# Side-chain replacements in a nanobody directed at a Mycolicibacterium RNA ligase family protein

The starting design was a 114-residue nanobody (VHH), modelled against a helix and nearby loops of its target, an RNA ligase family protein from Mycolicibacterium. All structures and outcomes described here were computed, and none was measured in a laboratory.

Target sequence: MLATLGQAPHGGQFAVEVKFDGQRGMLTVDPRVRVTSRNGADITETFPELSAVAAAVGGRRMILDGEIVAVDEHGRPSFRRLQRRWPQQRRPSGQLVREVPTRYLAFDVVNIDGEDITHWPYRERRELMDTLMVVKRSPALTVPRHWTDVAPADMLAICADQHHEGIVCKRLDSPYRSGRSLGLDQMPSARDNRGGGRGGVRRPSR

Starting design: QVQLVESGGGLVQAGGSLRLSCAASGSISSFNAMGWYRQAPGKQRELVAAILRSGSILYADSVKGRFTLSRDNAKNTVYLQMNSLKPEDTAVYYCNVASGSDYWGQGTQVTVSS

Predicted starting complex, target first:
Amino acid sequence: MLATLGQAPHGGQFAVEVKFDGQRGMLTVDPRVRVTSRNGADITETFPELSAVAAAVGGRRMILDGEIVAVDEHGRPSFRRLQRRWPQQRRPSGQLVREVPTRYLAFDVVNIDGEDITHWPYRERRELMDTLMVVKRSPALTVPRHWTDVAPADMLAICADQHHEGIVCKRLDSPYRSGRSLGLDQMPSARDNRGGGRGGVRRPSR
Amino acid sequence: QVQLVESGGGLVQAGGSLRLSCAASGSISSFNAMGWYRQAPGKQRELVAAILRSGSILYADSVKGRFTLSRDNAKNTVYLQMNSLKPEDTAVYYCNVASGSDYWGQGTQVTVSS
């Protein structure tokens, strides 16, 4: 789901997610892992370590939306490191995978057991994902936290201190959309040239 | 804070039935997913059945058609009716509520003898 920047959202309740700088990808488990880029290209061979996601979800059939990030040895994301793994490259050597490990940050789910759930509200899709992954953990898969009780301005300050790209605000009642969404707002962090936002603590979509 | 009280476990012969109950209390700001997980000795904890806020129910493939999850929203209680029990269903069954953090019960033992 792509975010829209703009004015602070009105009405309804929102969740706040941290936005990480990486490669957007759809990850399919059925029963093996297949990864496709935003443009539909099959990039599975570029990220062979993401095959471990199938075990992390117990082999359940699903399609996840998320971000592929490259991590350093302390688990911190780095876009420059990700570029060493860039999708136009062939299957990486085992050494490259060990030097530049990637993980999948799943922030949405759009299919479960073969059923399209894009019409479900965000709260329901998120609840499903959290339920399925509450006990199964893997270094290849993370479901990042979302917050419903944190002011966007406070989260932006935390993102700037931790050098994250920004935040995404999502309406709890919004369906999934692959493009611009009425219920999805994105606010860049101050480190990413955010000037503090006009009009308060919340930044509307772009 | 969320507190969970589980009941209904025990020893049963294969082919028999049990009904598990989990009552949630405390700081539940909105209805959240509730469900049952199980862990056999030496195995990872796995999903058995969960009911979402919407009423949608997820089952593990291994229990579909044999187990039925239901919820009493007024009591914040979920029930797991387990029919046609098999020795493979032997495990500690844990109740879970997702409410900002994951809350787990202490577990109730289910033992299915052959």
């Amino acid at each position: 789901m792509l975010a829209t920047l703009g004015q602070a959202p009105h009405g309804g309740q929102f969740a706040v997610e941290v936005k990480f700088d990486g490669q957007r990808g759809m990850l399919t488990v059925d029963p093996r892992v297949r990864v496709t880029s935003r443009n539909g290209a099959d990039i599975t061979e570029t990220f062979p370590e993401l095959s471990a996601v199938a075990a992390a979800v117990g082999g359940r059939r699903m399609i996840l939306d998320g971000e592929i990030v490259a991590v350093d040895e302390h688990g911190r994301p780095s876009f420059r490191r990700l570029q060493r793994r860039w999708p136009q490259q062939r299957r990486p050597s085992g050494q490259l995978v060990r030097e530049v490990p990637t993980r999948y940050l799943a922030f949405d789910v759009v299919n479960i057991d073969g059923e399209d759930i894009t019409h479900w509200p965000y709260r329901e899709r998120r609840e499903l994902m959290d339920t399925l992954m509450v006990v199964k953990r893997s270094p290849a898969l993370t479901v990042p936290r979302h917050w419903t009780d944190v002011a966007p301005a406070d989260m932006l300050a935390i993102c700037a201190d931790q050098h994250h790209e920004g935040i995404v605000c999502k309406r709890l009642d919004s369906p999934y959309r692959s493009g611009r969404s009425l219920g999805l707002d994105q606010m860049p962090s101050a480190r990413d040239n955010r000037g503090g936002g006009r009009g308060g603590v919340r930044r509307p979509s772009r | 804070q969320v507190q969970l009280v589980e009941s209904g476990g025990g020893l049963v012969q294969a082919g028999g039935s049990l009904r598990l109950s989990c009552a949630a209390s405390g700081s539940i700001s909105s209805f959240n997913a509730m469900g049952w997980y199980r862990q056999a000795p030496g195995k990872q904890r796995e999903l058995v059945a969960a009911i979402l806020r919407s009423g949608s129910i997820l089952y593990a493939d291994s229990v579909k058609g044999r187990f039925t999850l239901s919820r009493d929203n007024a009591k914040n209680t979920v029930y797991l009716q387990m029919n046609s029990l098999k020795p493979e269903d032997t495990a500690v069954y844990y109740c879970n509520v997702a409410s900002g953090s994951d809350y787990w019960g202490q577990g109730t033992q289910v033992t299915v003898s052959s």

Residues were numbered sequentially along each chain, not by an antibody convention. The binder's CDR2 loop lay along the helix, with Leu52 resting against target Trp120, Glu127 and Leu128, and Ser54 hydrogen-bonded to target Glu124. The backbones of binder Ala33 and Arg53 were hydrogen-bonded to target Glu127. Further along, framework Tyr37 formed a hydrogen bond with the backbone of target Thr131 and, together with binder Arg45, Asp102 and Trp104, covered target Val134 and Val135.

## 1. Phe31 to Asp and Asn96 to Ile

The first candidate combined Phe31 to Asp in CDR1 with Asn96 to Ile in CDR3. The original residues only grazed target Glu127 and Val134, respectively. Computed binding went down sharply, and the starting design was retained. The candidate could not be placed reliably on the target. Such marginal contacts did not explain the loss, and neither replacement was tested alone.

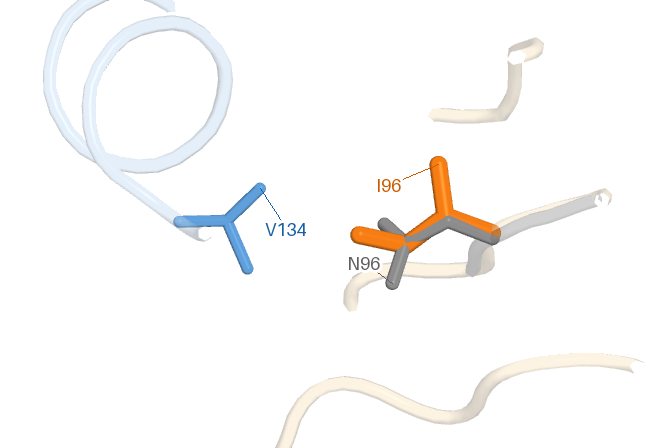
Asn96 to Ile near target Val134, overlaid on the earlier pose, with the old side chain in gray, the new one in orange and the target in blue. These views use one predicted model apiece and draw its polar contacts as dashes; a bond that most other predictions lack is treated as absent in the text.

## 2. Leu52 to Arg

Leu52 to Arg altered the CDR2 side chain that sat against target Trp120, Glu127 and Leu128. This candidate was predicted to bind far worse than the starting design, and its position became uncertain. Although arginine could in principle pair with the nearby glutamates, its long, charged side chain probably made a poor substitute for leucine against the tryptophan and leucine of the target.

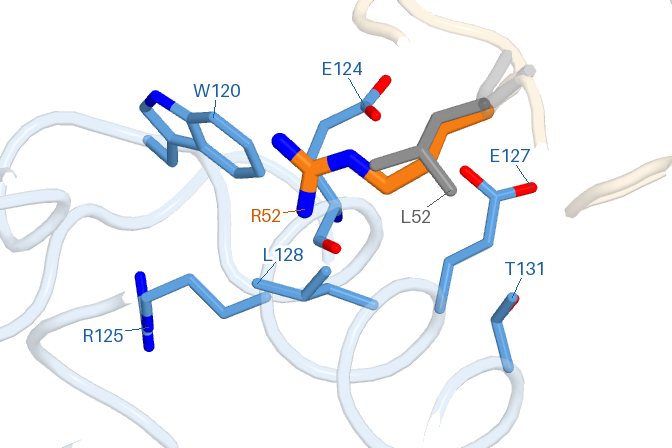
Leu52 to Arg, overlaid on the earlier pose, among target residues including Trp120, Glu124, Glu127 and Leu128.

## 3. Leu52 to Phe and Arg53 to Asp

Leu52 to Phe was paired with Arg53 to Asp. Leu52 occupied the patch around target Trp120, while Arg53 leaned against the similarly charged target Arg123 and bonded through its backbone to target Glu127. The modelled interface deteriorated greatly, leaving no dependable arrangement to inspect. The ring may have been too bulky, or the aspartate repelled by target Glu124 and Glu127, but this candidate could not separate those possibilities.

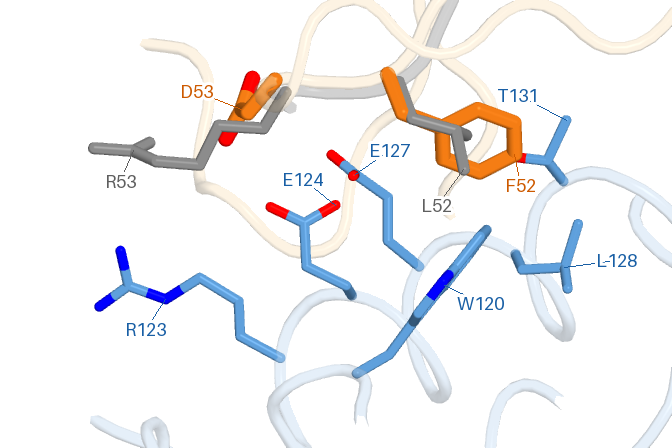
Leu52 to Phe and Arg53 to Asp, overlaid on the earlier pose, near target Trp120, Arg123, Glu127 and Leu128.

## 4. Ala33 to Asn

Ala33 to Asn enlarged a CDR1 residue that touched target Glu127 and hydrogen-bonded to it through the backbone. By the score, the candidate was inferior to the starting design. Its contacts could not be assigned with confidence, although the polar amide may have been hard to accommodate so close to the helix.

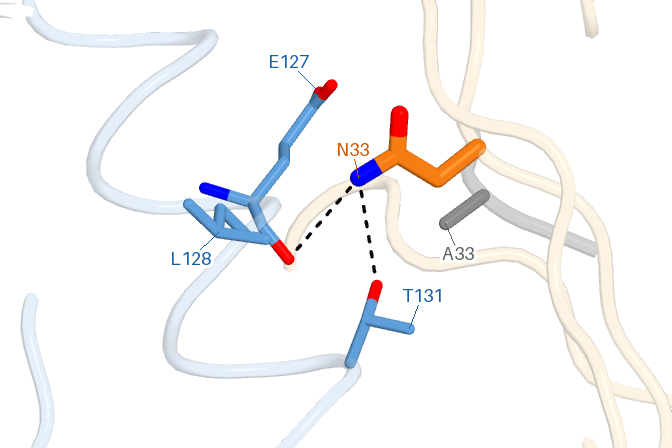
Ala33 to Asn beside target Glu127, Leu128 and Thr131.

## 5. Phe31 to Leu and Leu52 to Lys

This candidate carried Phe31 to Leu and Leu52 to Lys. Phe31 had brushed target Glu127, whereas Leu52 had lain closely against that residue, Trp120 and Leu128. Computed binding fell steeply, and no trustworthy placement emerged. The resemblance to Leu52 to Arg suggested that a long cationic side chain was again unsuitable, though a contribution from position 31 could not be excluded.

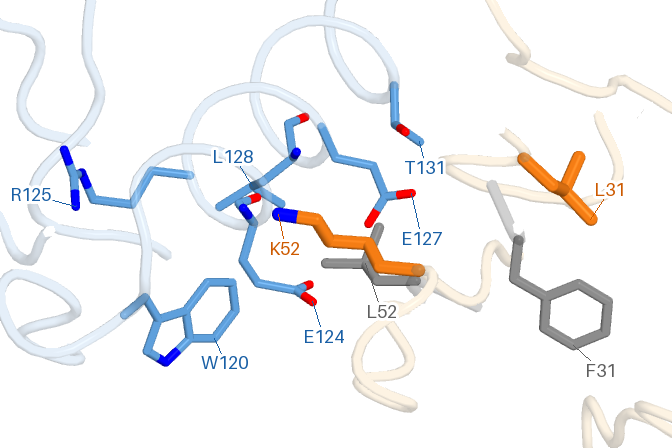
The candidate with Leu52 to Lys and Phe31 to Leu, overlaid on the earlier pose, near target Trp120, Glu124, Glu127 and Leu128.

## 6. Arg53 to Leu

Arg53 to Leu put a hydrophobic side chain where the arginine had met target Arg123 and made a backbone hydrogen bond to target Glu127. The result was far inferior by the score, with the binder's orientation unresolved. Removing the like charge was evidently not sufficient. Leucine was probably ill suited to a site bordered by target Arg123, Glu124 and Glu127, all of them charged.

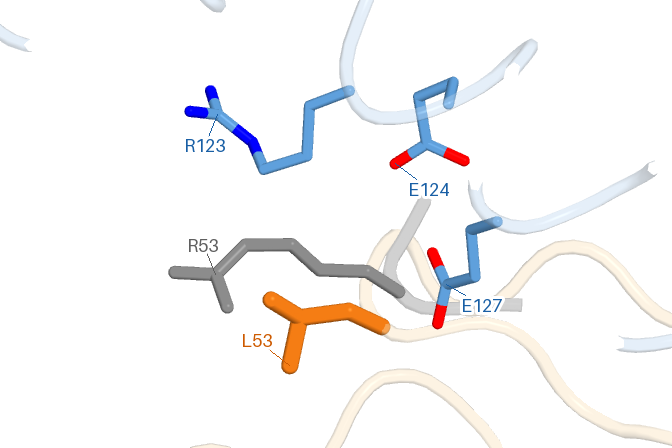
Arg53 to Leu beside target Arg123, Glu124 and Glu127.

## 7. Asn32 to Phe

Asn32 to Phe introduced an aromatic ring at a CDR1 position that had only a glancing contact with target Glu127. The modelled interface deteriorated severely, and no new contacts could be established. The ring may have crowded the helix or changed the shape of CDR1, but the original contact gave little indication of the cause.

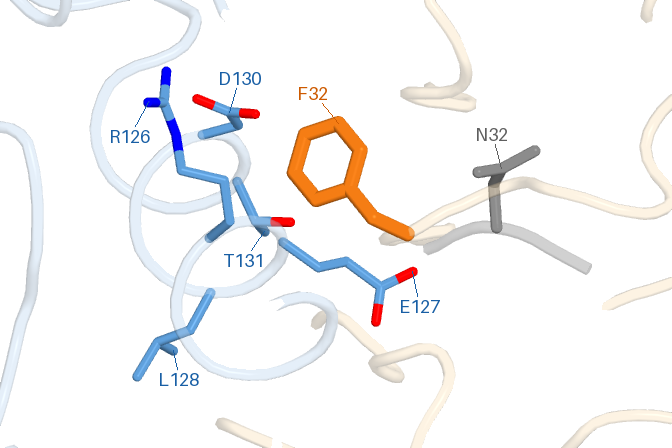
Asn32 to Phe, overlaid on the earlier pose, near target Arg126, Glu127, Asp130 and Thr131.

## 8. Leu52 to Ala and Arg53 to Leu

Leu52 to Ala shortened the side chain facing target Trp120, Glu127 and Leu128, while Arg53 to Leu replaced the one facing target Arg123. The candidate was predicted to bind far worse than the starting design and lacked a well-defined position. Because Arg53 to Leu had caused a large loss by itself, the cost of alanine at position 52 remained unknown.

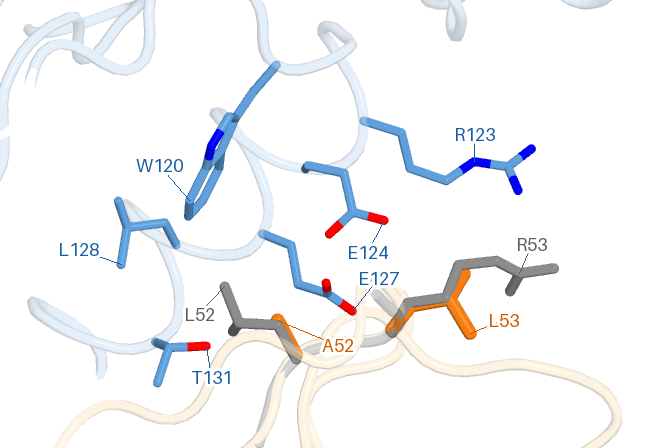
Leu52 to Ala and Arg53 to Leu, overlaid on the earlier pose, near target Trp120, Arg123, Glu127 and Leu128.

## 9. Asp102 to Ala

Asp102 to Ala removed the carboxylate from a CDR3 residue lying against target Val134. Computed binding went down, so the starting design was still the best design so far. The candidate's placement was unreliable. Alanine might seem a natural partner for valine, but the shorter side chain may have sacrificed contact or an interaction that shaped CDR3.

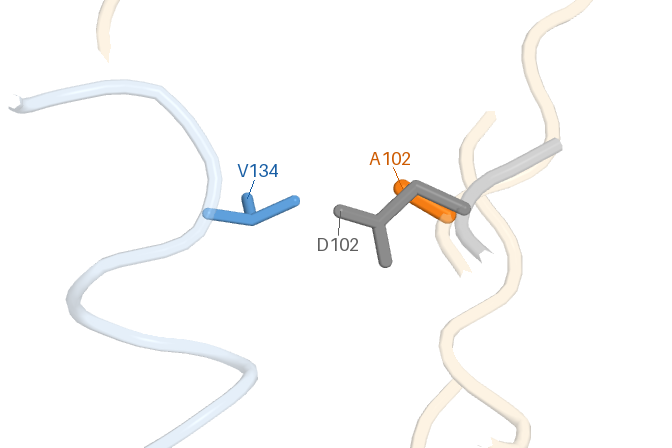
Asp102 to Ala, overlaid on the earlier pose, beside target Val134.

## 10. Arg53 to Ser

Arg53 to Ser placed a small polar residue where arginine had pressed against target Arg123 and bonded through its backbone to target Glu127. The modelled interface improved, and this candidate became the best design so far. Ser53 kept the backbone hydrogen bond, added a side-chain hydrogen bond to Glu127 and no longer touched Arg123. Since leucine had also removed the positive charge, the gain probably depended on serine's small size and hydroxyl group as well as on any relief of repulsion.

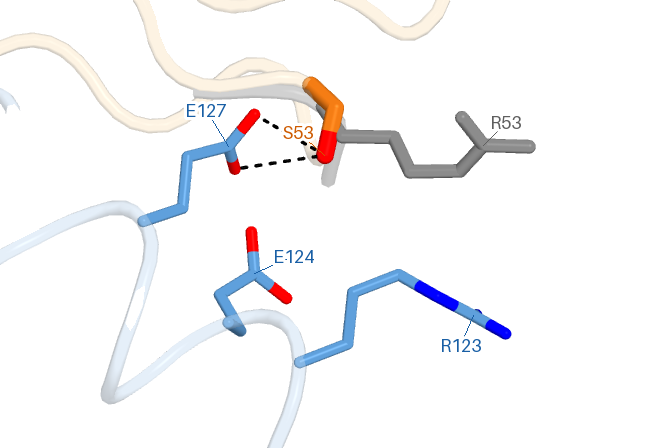
Arg53 to Ser beside target Arg123, Glu124 and Glu127.

## 11. Tyr59 to Ile

Tyr59 to Ile was made in the design carrying Ser53, in which the tyrosine's backbone was hydrogen-bonded to target Arg60. The candidate was predicted to bind worse and was not kept. The hydrogen bond disappeared, and Ile59 scarcely reached Arg60. Isoleucine branches close to the main chain and may have moved it out of bonding position.

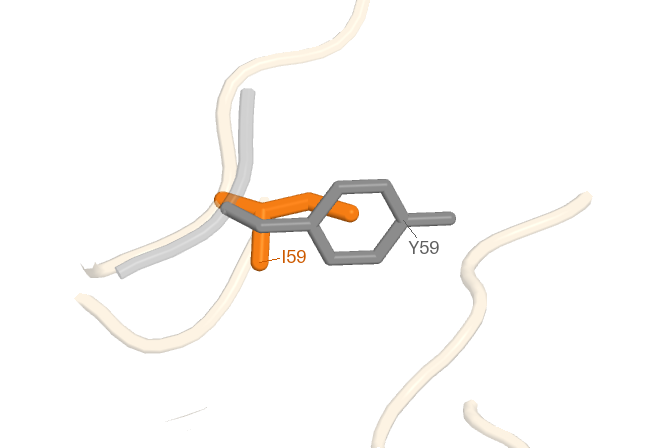
Tyr59 to Ile, with no target residue near enough to be drawn.

## 12. Ser54 to Ile

Ser54 to Ile exchanged a hydroxyl group that was hydrogen-bonded to target Glu124 for a branched hydrocarbon. Relative to the best design so far, computed binding dropped greatly. Ile54 made contact with target Trp120 and Glu124, but the hydrogen bond was gone and the binder shifted on the target. The added nonpolar contact apparently could not make up for a polar interaction that had helped to position CDR2.

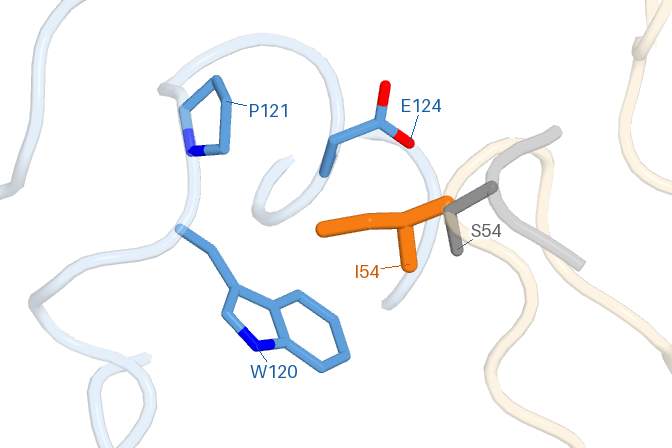
Ser54 to Ile beside target Trp120, Pro121 and Glu124.

## 13. Leu58 to Ile and Tyr59 to Glu

Leu58 to Ile was combined with Tyr59 to Glu. In the best design so far, Leu58 rested on target Leu128 and the Tyr59 backbone bonded to target Arg60. This candidate proved superior by the score, and both replacements were carried forward with Ser53. Ile58 and Glu59 preserved the same interactions, so the contacts alone did not account for the gain. Attraction between glutamate and Arg60 was plausible, as was a closer fit of isoleucine, but neither replacement could be credited individually.

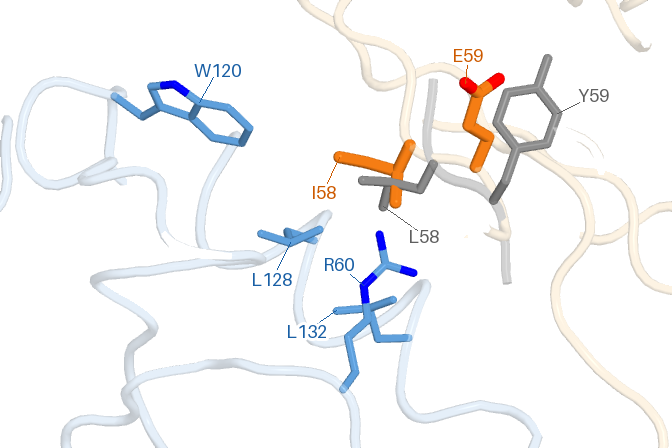
Leu58 to Ile and Tyr59 to Glu with target Arg60, Trp120, Leu128 and Leu132.

## 14. Ala33 to Thr

Ala33 to Thr added methyl and hydroxyl groups to a residue that still touched target Glu127, though by now without its backbone hydrogen bond. Computed binding went up, making this the best design so far. Thr33 stayed against Glu127, while binder Phe31 gained contact with target Arg123 and framework Leu47 with target Thr131. The compact, branched threonine may have adjusted how the binder sat on the helix in a way that the longer asparagine could not.

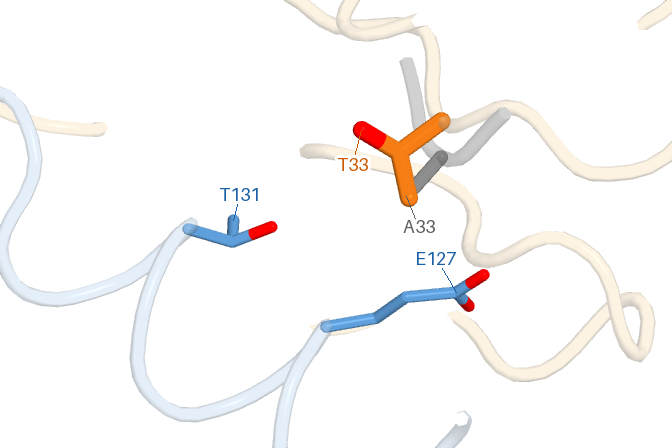
Ala33 to Thr beside target Glu127 and Thr131.

## 15. Leu52 to Phe

Leu52 to Phe was tested alone in the design carrying Thr33, where the leucine still met target Trp120, Glu127 and Leu128. The modelled interface deteriorated drastically, and the replacement was discarded. No reliable arrangement of the complex was obtained. Taken with the arginine result, this suggested that the site depended on leucine's size and shape, and that hydrophobicity alone was insufficient.

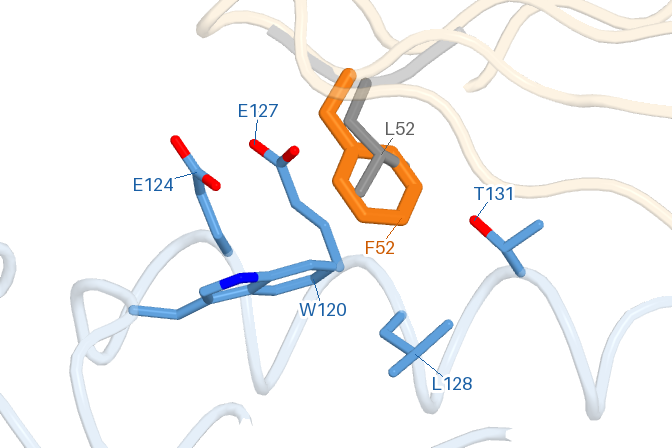
Leu52 to Phe among target Trp120, Glu124, Glu127, Leu128 and Thr131.

## Final design and preferences of the target

The best design overall was candidate 14, which carried Ala33 to Thr, Arg53 to Ser, Leu58 to Ile and Tyr59 to Glu. It was predicted to bind far better than the starting design, and its interface was modelled with confidence.

Final design: QVQLVESGGGLVQAGGSLRLSCAASGSISSFNTMGWYRQAPGKQRELVAAILSSGSIIEADSVKGRFTLSRDNAKNTVYLQMNSLKPEDTAVYYCNVASGSDYWGQGTQVTVSS

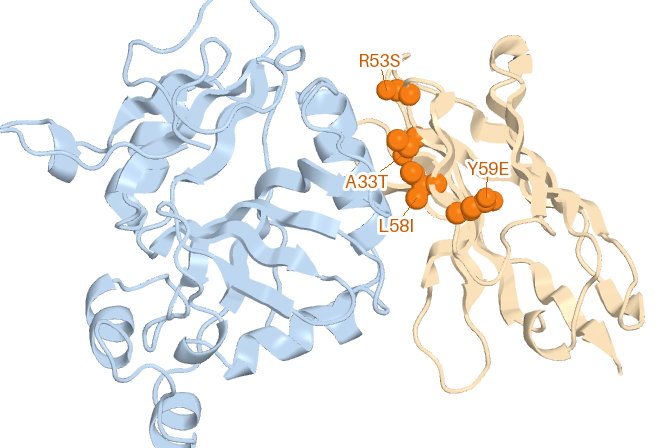
The whole final complex, with the target in pale blue, the binder in pale orange and the side chains that differ from the start as orange spheres.

The predictions favored small hydroxyl-bearing residues opposite the helix's glutamates: binder Ser53 hydrogen-bonded to target Glu127, Thr33 lay against the same residue, and Ser54 and Ser56 bonded to target Glu124. Beside these, they favored aliphatic side chains, with binder Leu52 against target Trp120 and Leu128, and binder Ile58 against target Leu128 and Arg60. At position 59 they favored a residue that preserved the backbone bond to Arg60, as glutamate did. Binder Tyr37, Arg45, Asp102 and Trp104 continued to cover target Val134 and Val135, although only Asp102 was varied.

The replacements to avoid, according to the predictions, were long charged or aromatic side chains at binder position 52, hydrophobic ones at 53 and 54, phenylalanine at 32, asparagine at 33, isoleucine at 59 and alanine at 102.